The target is Stage III sporulation protein AG from Blautia.

Target sequence: MQSPETEGSGEKQQLERELEELLRQVEGIGEIRVMLTLEEENNSIYASESGGTKVAGVLIAAQGADDLTVVQNIQEAVQALFQVEAHKIKVMKMK

Starting minibinder sequence: SPLFLSPDEIIEVMKKNGIPEEDYKIILFLARRLRLAYEEGNEKRMEKIQKLVKKIFPDISDEILREIFGKVFFNQ

All structures and outcomes here are computed predictions, and none has been confirmed by experiment.

Problem: Does mutating the binder's Ile26 to Met weaken or strengthen its predicted grip on the target?

Solution: It weakens it. In binder helix 2, Ile26 rests against target Glu21, Leu22 and Gln25. Methionine loses Gln25, although binder Leu52 gains a contact with target Leu22. A long, flexible side chain may fit here less well than a compact one. The starting design remains the reference, the best design so far, on which each candidate is built and against which it is judged.

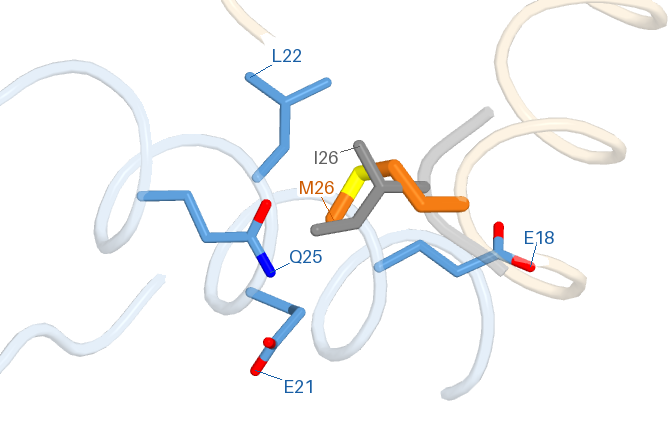
Ile26 to Met, with the old side chain in gray, the new one in orange, and target Glu18, Glu21, Leu22 and Gln25 in blue. Here and below, any dashes link polar atoms that lie close in one sampled model; only those that persist from model to model count as bonds in the text.

Problem: Up, down, or flat: predicted binding after Ile49 to Val and Val53 to Ile in binder helix 3?

Solution: Up. The smaller Val49 keeps isoleucine's contact with target Ala80, while position 53 has no lasting target contact before or after. Moving a little bulk along the helix may help it settle, but the contacts do not explain the gain or single out either mutation. Both enter the reference.

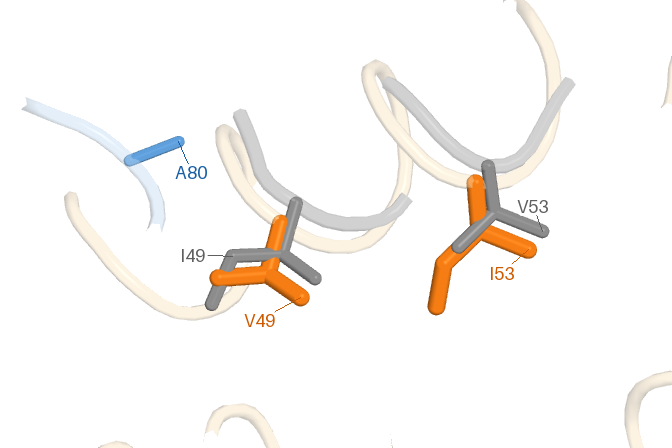
Ile49 to Val and Val53 to Ile, shown with target Ala80.

Problem: Compared with the reference, does the candidate with Arg45 to Gln and Lys48 to Gln have improved predicted binding?

Solution: Yes, it improves greatly. In binder helix 3, Gln45 keeps arginine's hydrogen bonds to the backbone of target Ala80 and Leu81 and still touches Gln83, though it stops packing against Ala80. Binder Gln48 stays against target Ala80 and adds a hydrogen bond to Gln83. Neutral amides, which both donate and accept hydrogen bonds, may suit this uncharged patch better than positive side chains. The mutations are carried forward together, their separate shares unknown.

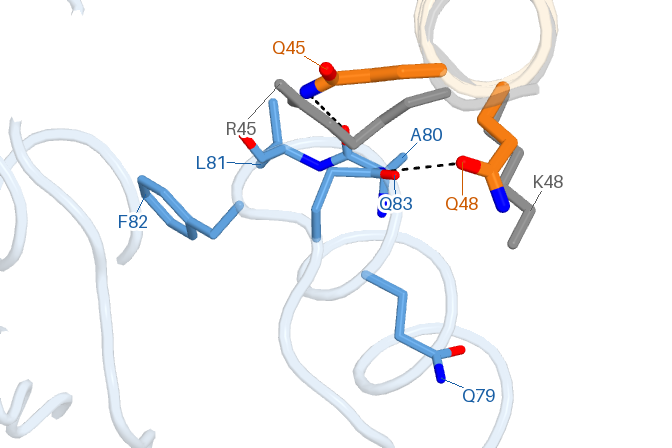
Arg45 to Gln and Lys48 to Gln, with target Ala80, Leu81 and Gln83.

Problem: Do Lys25 to Met and Ile26 to Tyr, in binder helix 2, weaken or strengthen the modelled grip?

Solution: They weaken it severely. In the reference, both residues touch target Glu21, and Ile26 also meets target Leu22 and Gln25. The candidate cannot be placed reliably on the target, so its contacts are unknown. Tyrosine may be too bulky, or removing a positive charge near Glu21 may be costly. Neither mutation is kept.

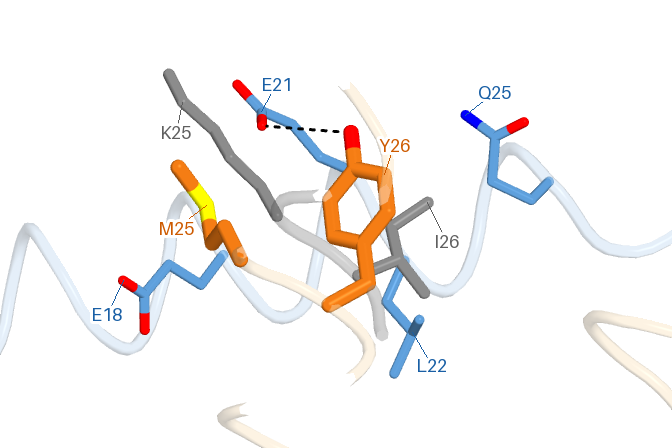
Lys25 to Met and Ile26 to Tyr, with target Glu18, Glu21, Leu22 and Gln25.

Problem: Is computed binding up, down, or flat after the binder mutations Glu22 to Asp and Phe29 to Ser?

Solution: Far down. Both sit in helix 2, where Glu22 only grazes target Glu21, but Phe29 lies against target Glu18, Leu22 and Leu81. No dependable bound structure emerges for the candidate. Small, polar serine is the likelier cause, since it cannot cover the leucines as a ring does, though this pair alone cannot prove it. The reference stands.

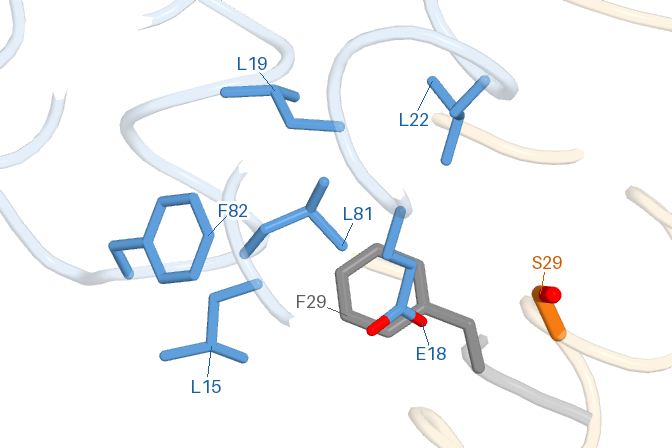
Phe29 to Ser, with target Glu18, Leu22, Leu81 and Phe82.

Problem: Does the binder with Glu22 to Gln improve on the reference's predicted binding?

Solution: No, binding is on a par. The faint contact with target Glu21 fades, and glutamine finds no regular partner. The negative charge at this edge of the interface appears to matter little, and the reference keeps Glu22.

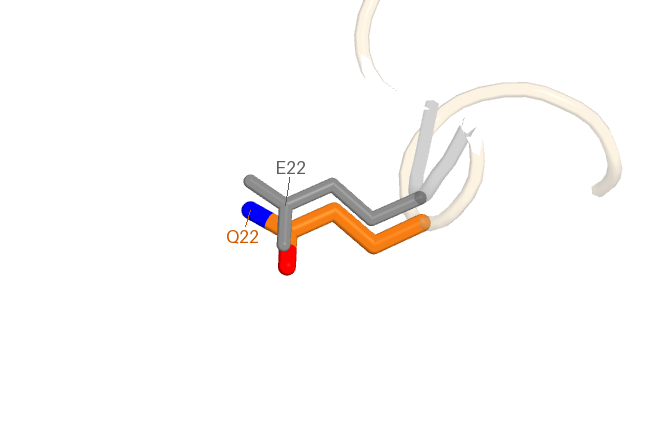
Glu22 to Gln, with no target residue near enough to be drawn.

Problem: Is Arg33 to Ala expected to weaken or strengthen the binder's grip?

Solution: To weaken it greatly. From binder helix 2, Arg33 donates a hydrogen bond to the backbone of target Leu81 and lies along Leu81 and Phe82. Alanine has neither the reach nor the polar tip for this, which probably explains why the candidate's position on the target becomes uncertain. Arg33 stays.

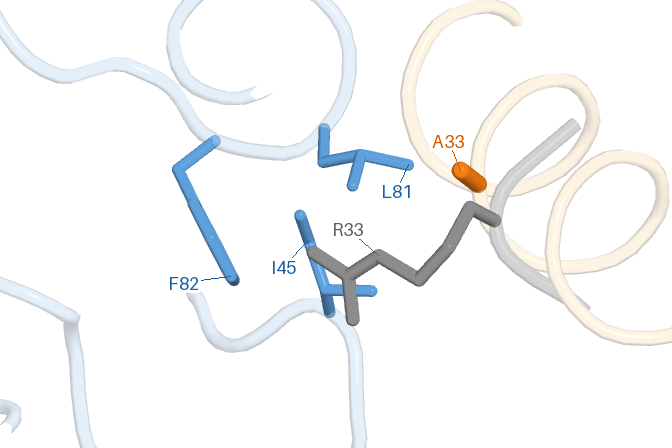
Arg33 to Ala, with target Ile45, Leu81 and Phe82.

Problem: Up, down, or flat: modelled binding after Arg32 to Ala and Gln45 to Phe in the binder?

Solution: Sharply down. Arg32, in helix 2, forms a salt bridge with target Glu18, and Gln45 hydrogen-bonds to the backbone of target Ala80 and Leu81. Neither new side chain can make such bonds, and the prediction gives no trustworthy complex. Either loss could be responsible, and both mutations are dropped.

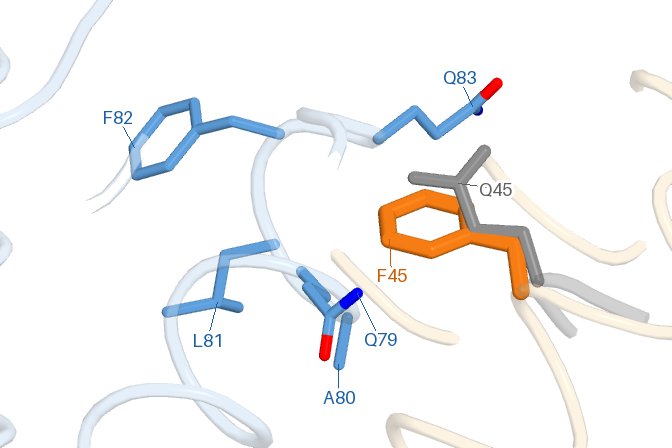
Gln45 to Phe, with the target stretch from Gln79 to Gln83.

Problem: Against the reference, is predicted binding improved in the candidate with Phe29 to Arg and Arg32 to Ala?

Solution: No, it declines steeply. The binder gives up both its ring against target Leu22 and Leu81 and its Arg32 salt bridge to target Glu18, and no reliable arrangement replaces them. An arginine at 29 might reach Glu18, but its charge would probably sit poorly among leucines. The reference is unchanged.

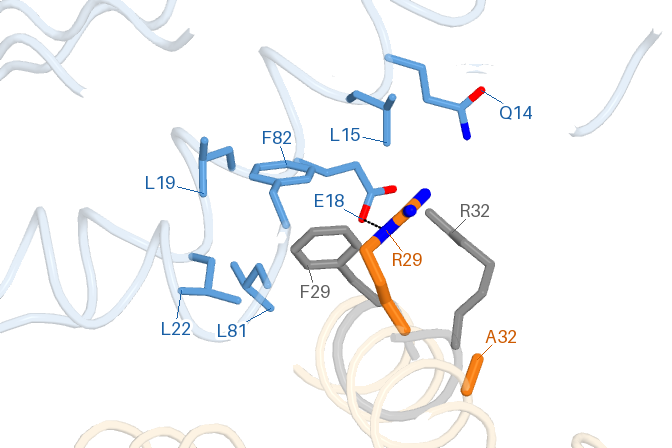
Phe29 to Arg and Arg32 to Ala, with target Glu18, Leu22, Leu81 and Phe82.

Problem: Does Leu52 to Thr weaken or strengthen the binder's computed hold on the target?

Solution: It weakens it by a wide margin. Leu52 in binder helix 3 nestles against target Ala77 and Leu81, whereas the threonine candidate has no convincing placement. Shorter and partly polar, threonine probably covers this hydrophobic patch poorly, and it is also less favorable in a helix. Leu52 is retained.

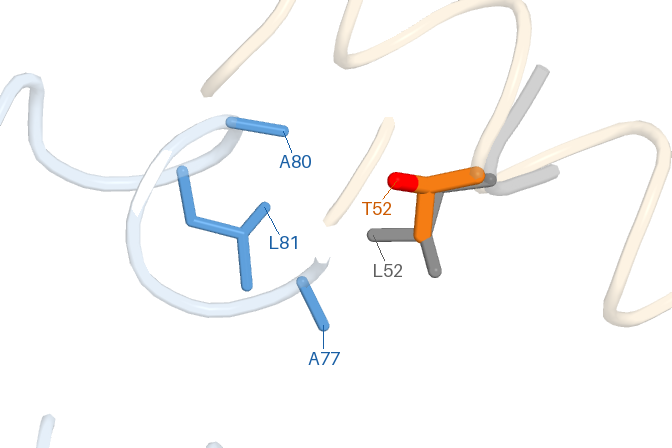
Leu52 to Thr, with target Ala77, Ala80 and Leu81.

Problem: Does predicted binding go up, go down, or stay flat after Asn42 to His in a binder loop?

Solution: It goes down. Asn42 just brushes target Gln83, and histidine makes no consistent contact. Farther away, binder Ile56 loses touch with target Gln25, suggesting that the loop influences how helix 3 sits. The mutation is set aside.

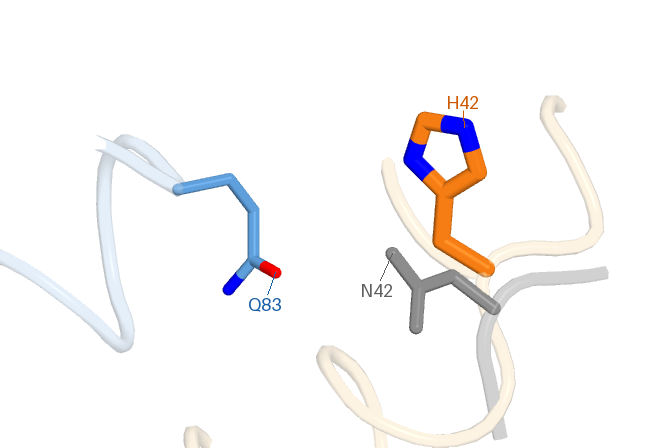
Asn42 to His, shown with target Gln83.

Problem: Is the Phe29 to Leu version of the binder predicted to bind better than the reference?

Solution: No, far worse. With leucine replacing the ring that spans target Glu18, Leu22 and Leu81, the complex can no longer be modelled with confidence. This mutation isolates position 29 and suggests that hydrophobicity alone is insufficient: the size and flat shape of phenylalanine seem to matter. Phe29 remains.

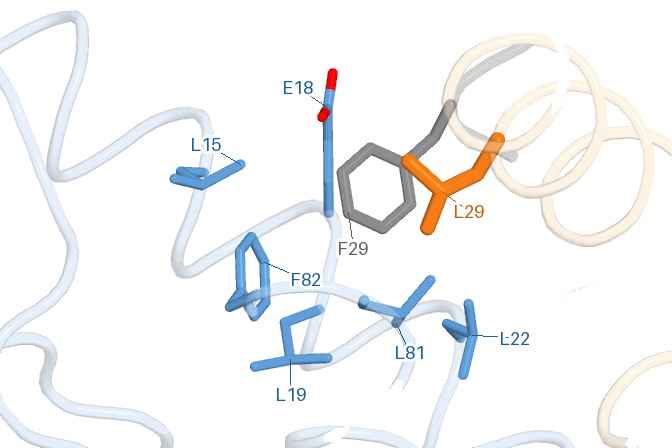
Phe29 to Leu, with target Glu18, Leu22, Leu81 and Phe82.

Problem: Does Arg32 to His loosen or tighten the binder's predicted grip?

Solution: It loosens it greatly. The salt bridge to target Glu18 disappears, and His32 holds no stable contact with the target. Histidine is shorter and mostly uncharged at neutral pH, so it probably lacks both the reach and the charge to pair with that glutamate. The reference keeps Arg32.

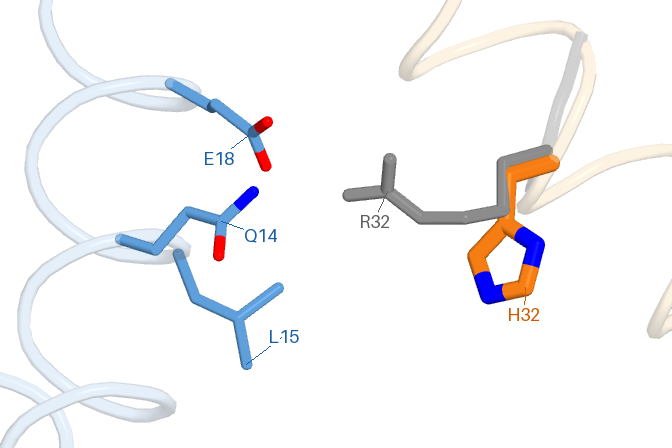
Arg32 to His, with target Gln14, Leu15 and Glu18.

Problem: Up, down, or flat: expected binding after the binder mutations Glu22 to Ala and Gln48 to His?

Solution: Down, by a lot. In the reference, Glu22 hardly meets target Glu21, while Gln48 touches target Ala80 and hydrogen-bonds to Gln83. The candidate's structure is too uncertain to read contacts from. A rigid histidine may fail to reproduce the glutamine's bond, but a cost from alanine cannot be excluded. Neither is adopted.

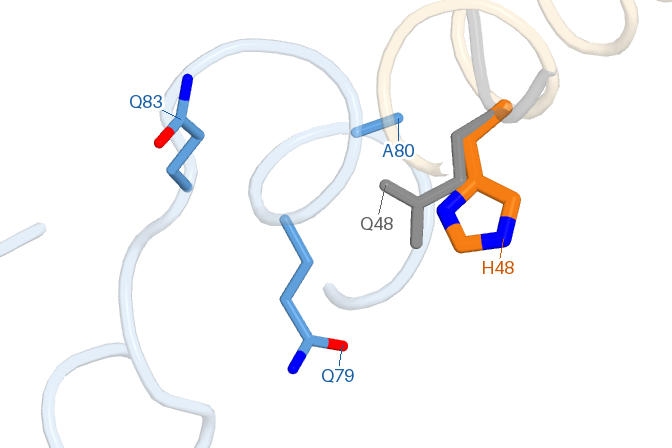
Gln48 to His, with target Gln79, Ala80 and Gln83.

Problem: Compared with the reference, does the Ile26 to Pro candidate have improved modelled binding?

Solution: Yes, binding improves. Binder Pro26 keeps the contacts with target Leu22 and Gln25 and lets go of Glu21. Proline often disrupts helices, but it can be accommodated near their beginning, as it seems to be in helix 2. Its compact, rigid ring may steady the fit, although the contacts alone do not account for the gain. Pro26 joins the reference.

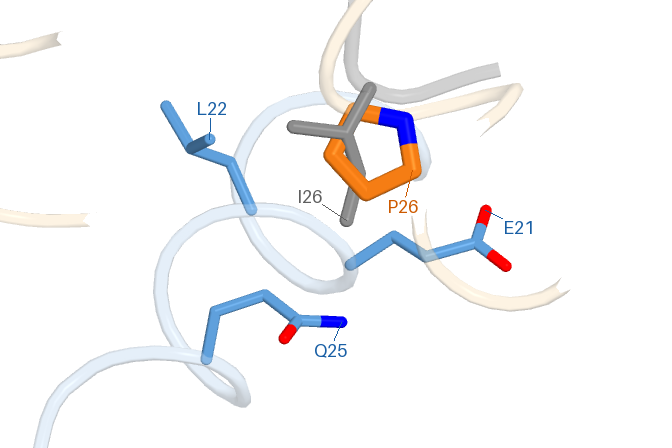
Ile26 to Pro, with target Glu21, Leu22 and Gln25.

Problem: Do Arg32 to Val and Arg33 to Ile weaken or strengthen the binder's predicted hold?

Solution: They weaken it severely. Val32 loses the salt bridge to target Glu18. Ile33 still touches target Leu81, but loses the hydrogen bond to its backbone and the contact with Phe82. Elsewhere, binder Lys25 gains a salt bridge to target Glu21, and binder Ile56 parts from target Gln25. Short, branched hydrophobic residues apparently cannot replace the arginines' polar bonds, so the reference stands.

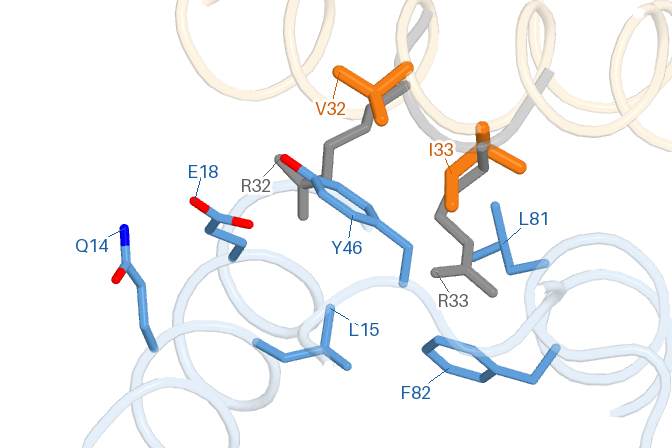
Arg32 to Val and Arg33 to Ile, with target Glu18, Leu81 and Phe82.

Problem: Is computed binding up, down, or flat after Gln45 to His in the binder?

Solution: Down. His45 keeps the hydrogen bond to the backbone of target Ala80 and adds one to Gln83, but loses the bond to the Leu81 backbone. Binder Gln48 also loses its own bond to target Gln83. The paired glutamines seem to form the better network, and they are retained.

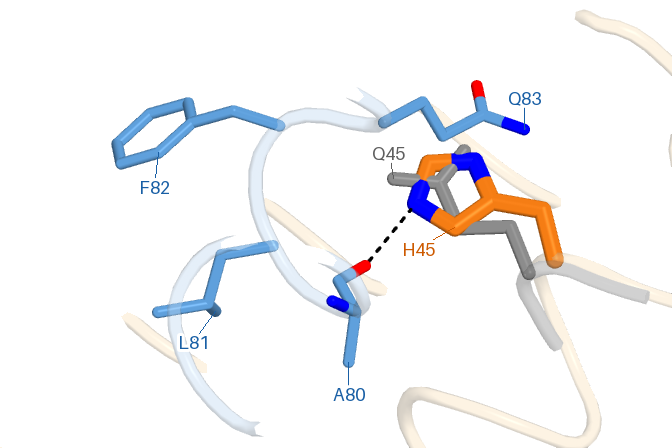
Gln45 to His, with target Ala80, Leu81, Phe82 and Gln83.

Problem: Does the binder with Glu22 to Asp alone have better predicted binding than the reference?

Solution: No, the two are about level. Glu22 now lightly touches target Gln25, and Asp22 makes a backbone hydrogen bond to that residue. Binder Leu36 also picks up a contact with target Gly51, yet there is no clear benefit, and Glu22 stays. This tolerance supports serine as the main cause of the earlier decline with Phe29 to Ser, although the reference has since changed.

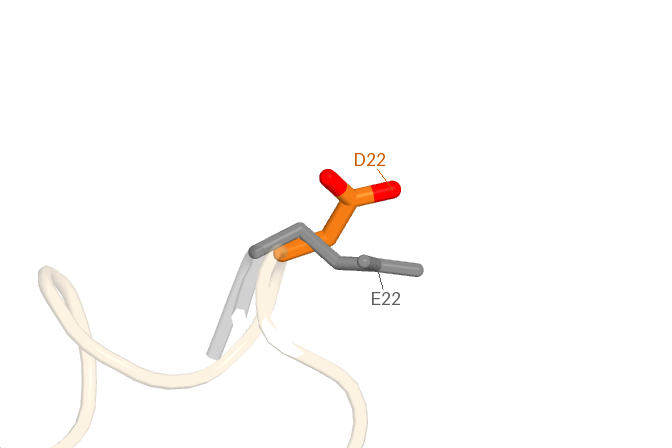
Glu22 to Asp, with no target residue within drawing range.

Problem: Do Gln45 to Glu and Gln48 to Ser weaken or strengthen the binder's modelled grip?

Solution: They weaken it greatly, leaving no credible bound arrangement. Charged glutamate resembles glutamine in shape but cannot donate hydrogen bonds to the backbone of target Ala80 and Leu81. Serine may be too short to reach target Gln83. Either could explain the decline, and neither is carried forward.

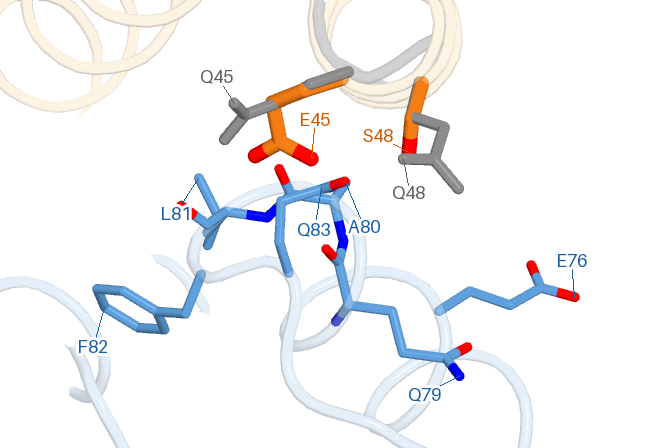
Gln45 to Glu and Gln48 to Ser, overlaid on the reference's pose, with target Ala80, Leu81 and Gln83.

The best design overall combines Ile26 to Pro, Arg45 to Gln, Lys48 to Gln, Ile49 to Val and Val53 to Ile. Its predicted binding is far better than that of the starting design, and its interface is modelled with confidence.

Final sequence: SPLFLSPDEIIEVMKKNGIPEEDYKPILFLARRLRLAYEEGNEKQMEQVQKLIKKIFPDISDEILREIFGKVFFNQ

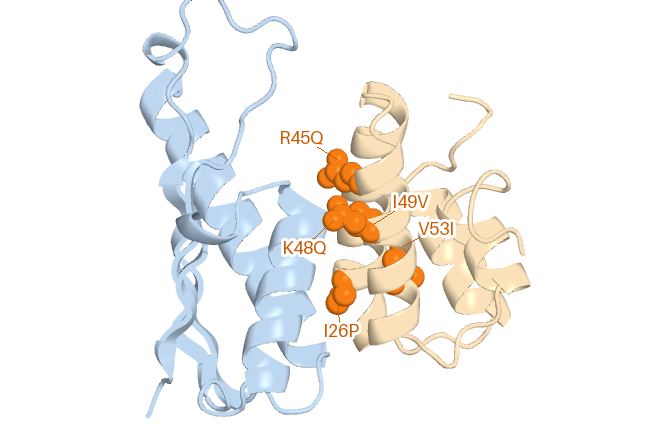
The whole final complex, with the target in pale blue, the binder in pale orange and the side chains that differ from the start as orange spheres.

Against this target, the predictions favor two binder helices that cover a hydrophobic patch around target Leu22 and Leu81 and make polar bonds at its rim. At the center, they favor an aromatic phenylalanine at binder position 29 and a leucine at 52. Around these, binder Leu30, Ile56 and a compact Pro26 meet target Leu22, while binder Val49, favored together with Ile53, meets target Ala80.

At the rim, the predictions favor long arginines at binder positions 32 and 33, the first pairing with target Glu18 and the second reaching the backbone of target Leu81. Neutral glutamines are preferred at binder positions 45 and 48, for hydrogen bonds to the target's Ala80 and Leu81 backbone and to Gln83. Binder Lys55 also bonds with target Asn73 and Glu76, though no candidate tests its importance.

Binder position 22 tolerates glutamine or aspartate. The changes to avoid, according to the predictions, are shrinking Phe29 or Leu52, shortening either arginine, putting a longer side chain at 26, placing histidine at 42 or 45, and giving up the hydrogen bonds of the glutamine pair.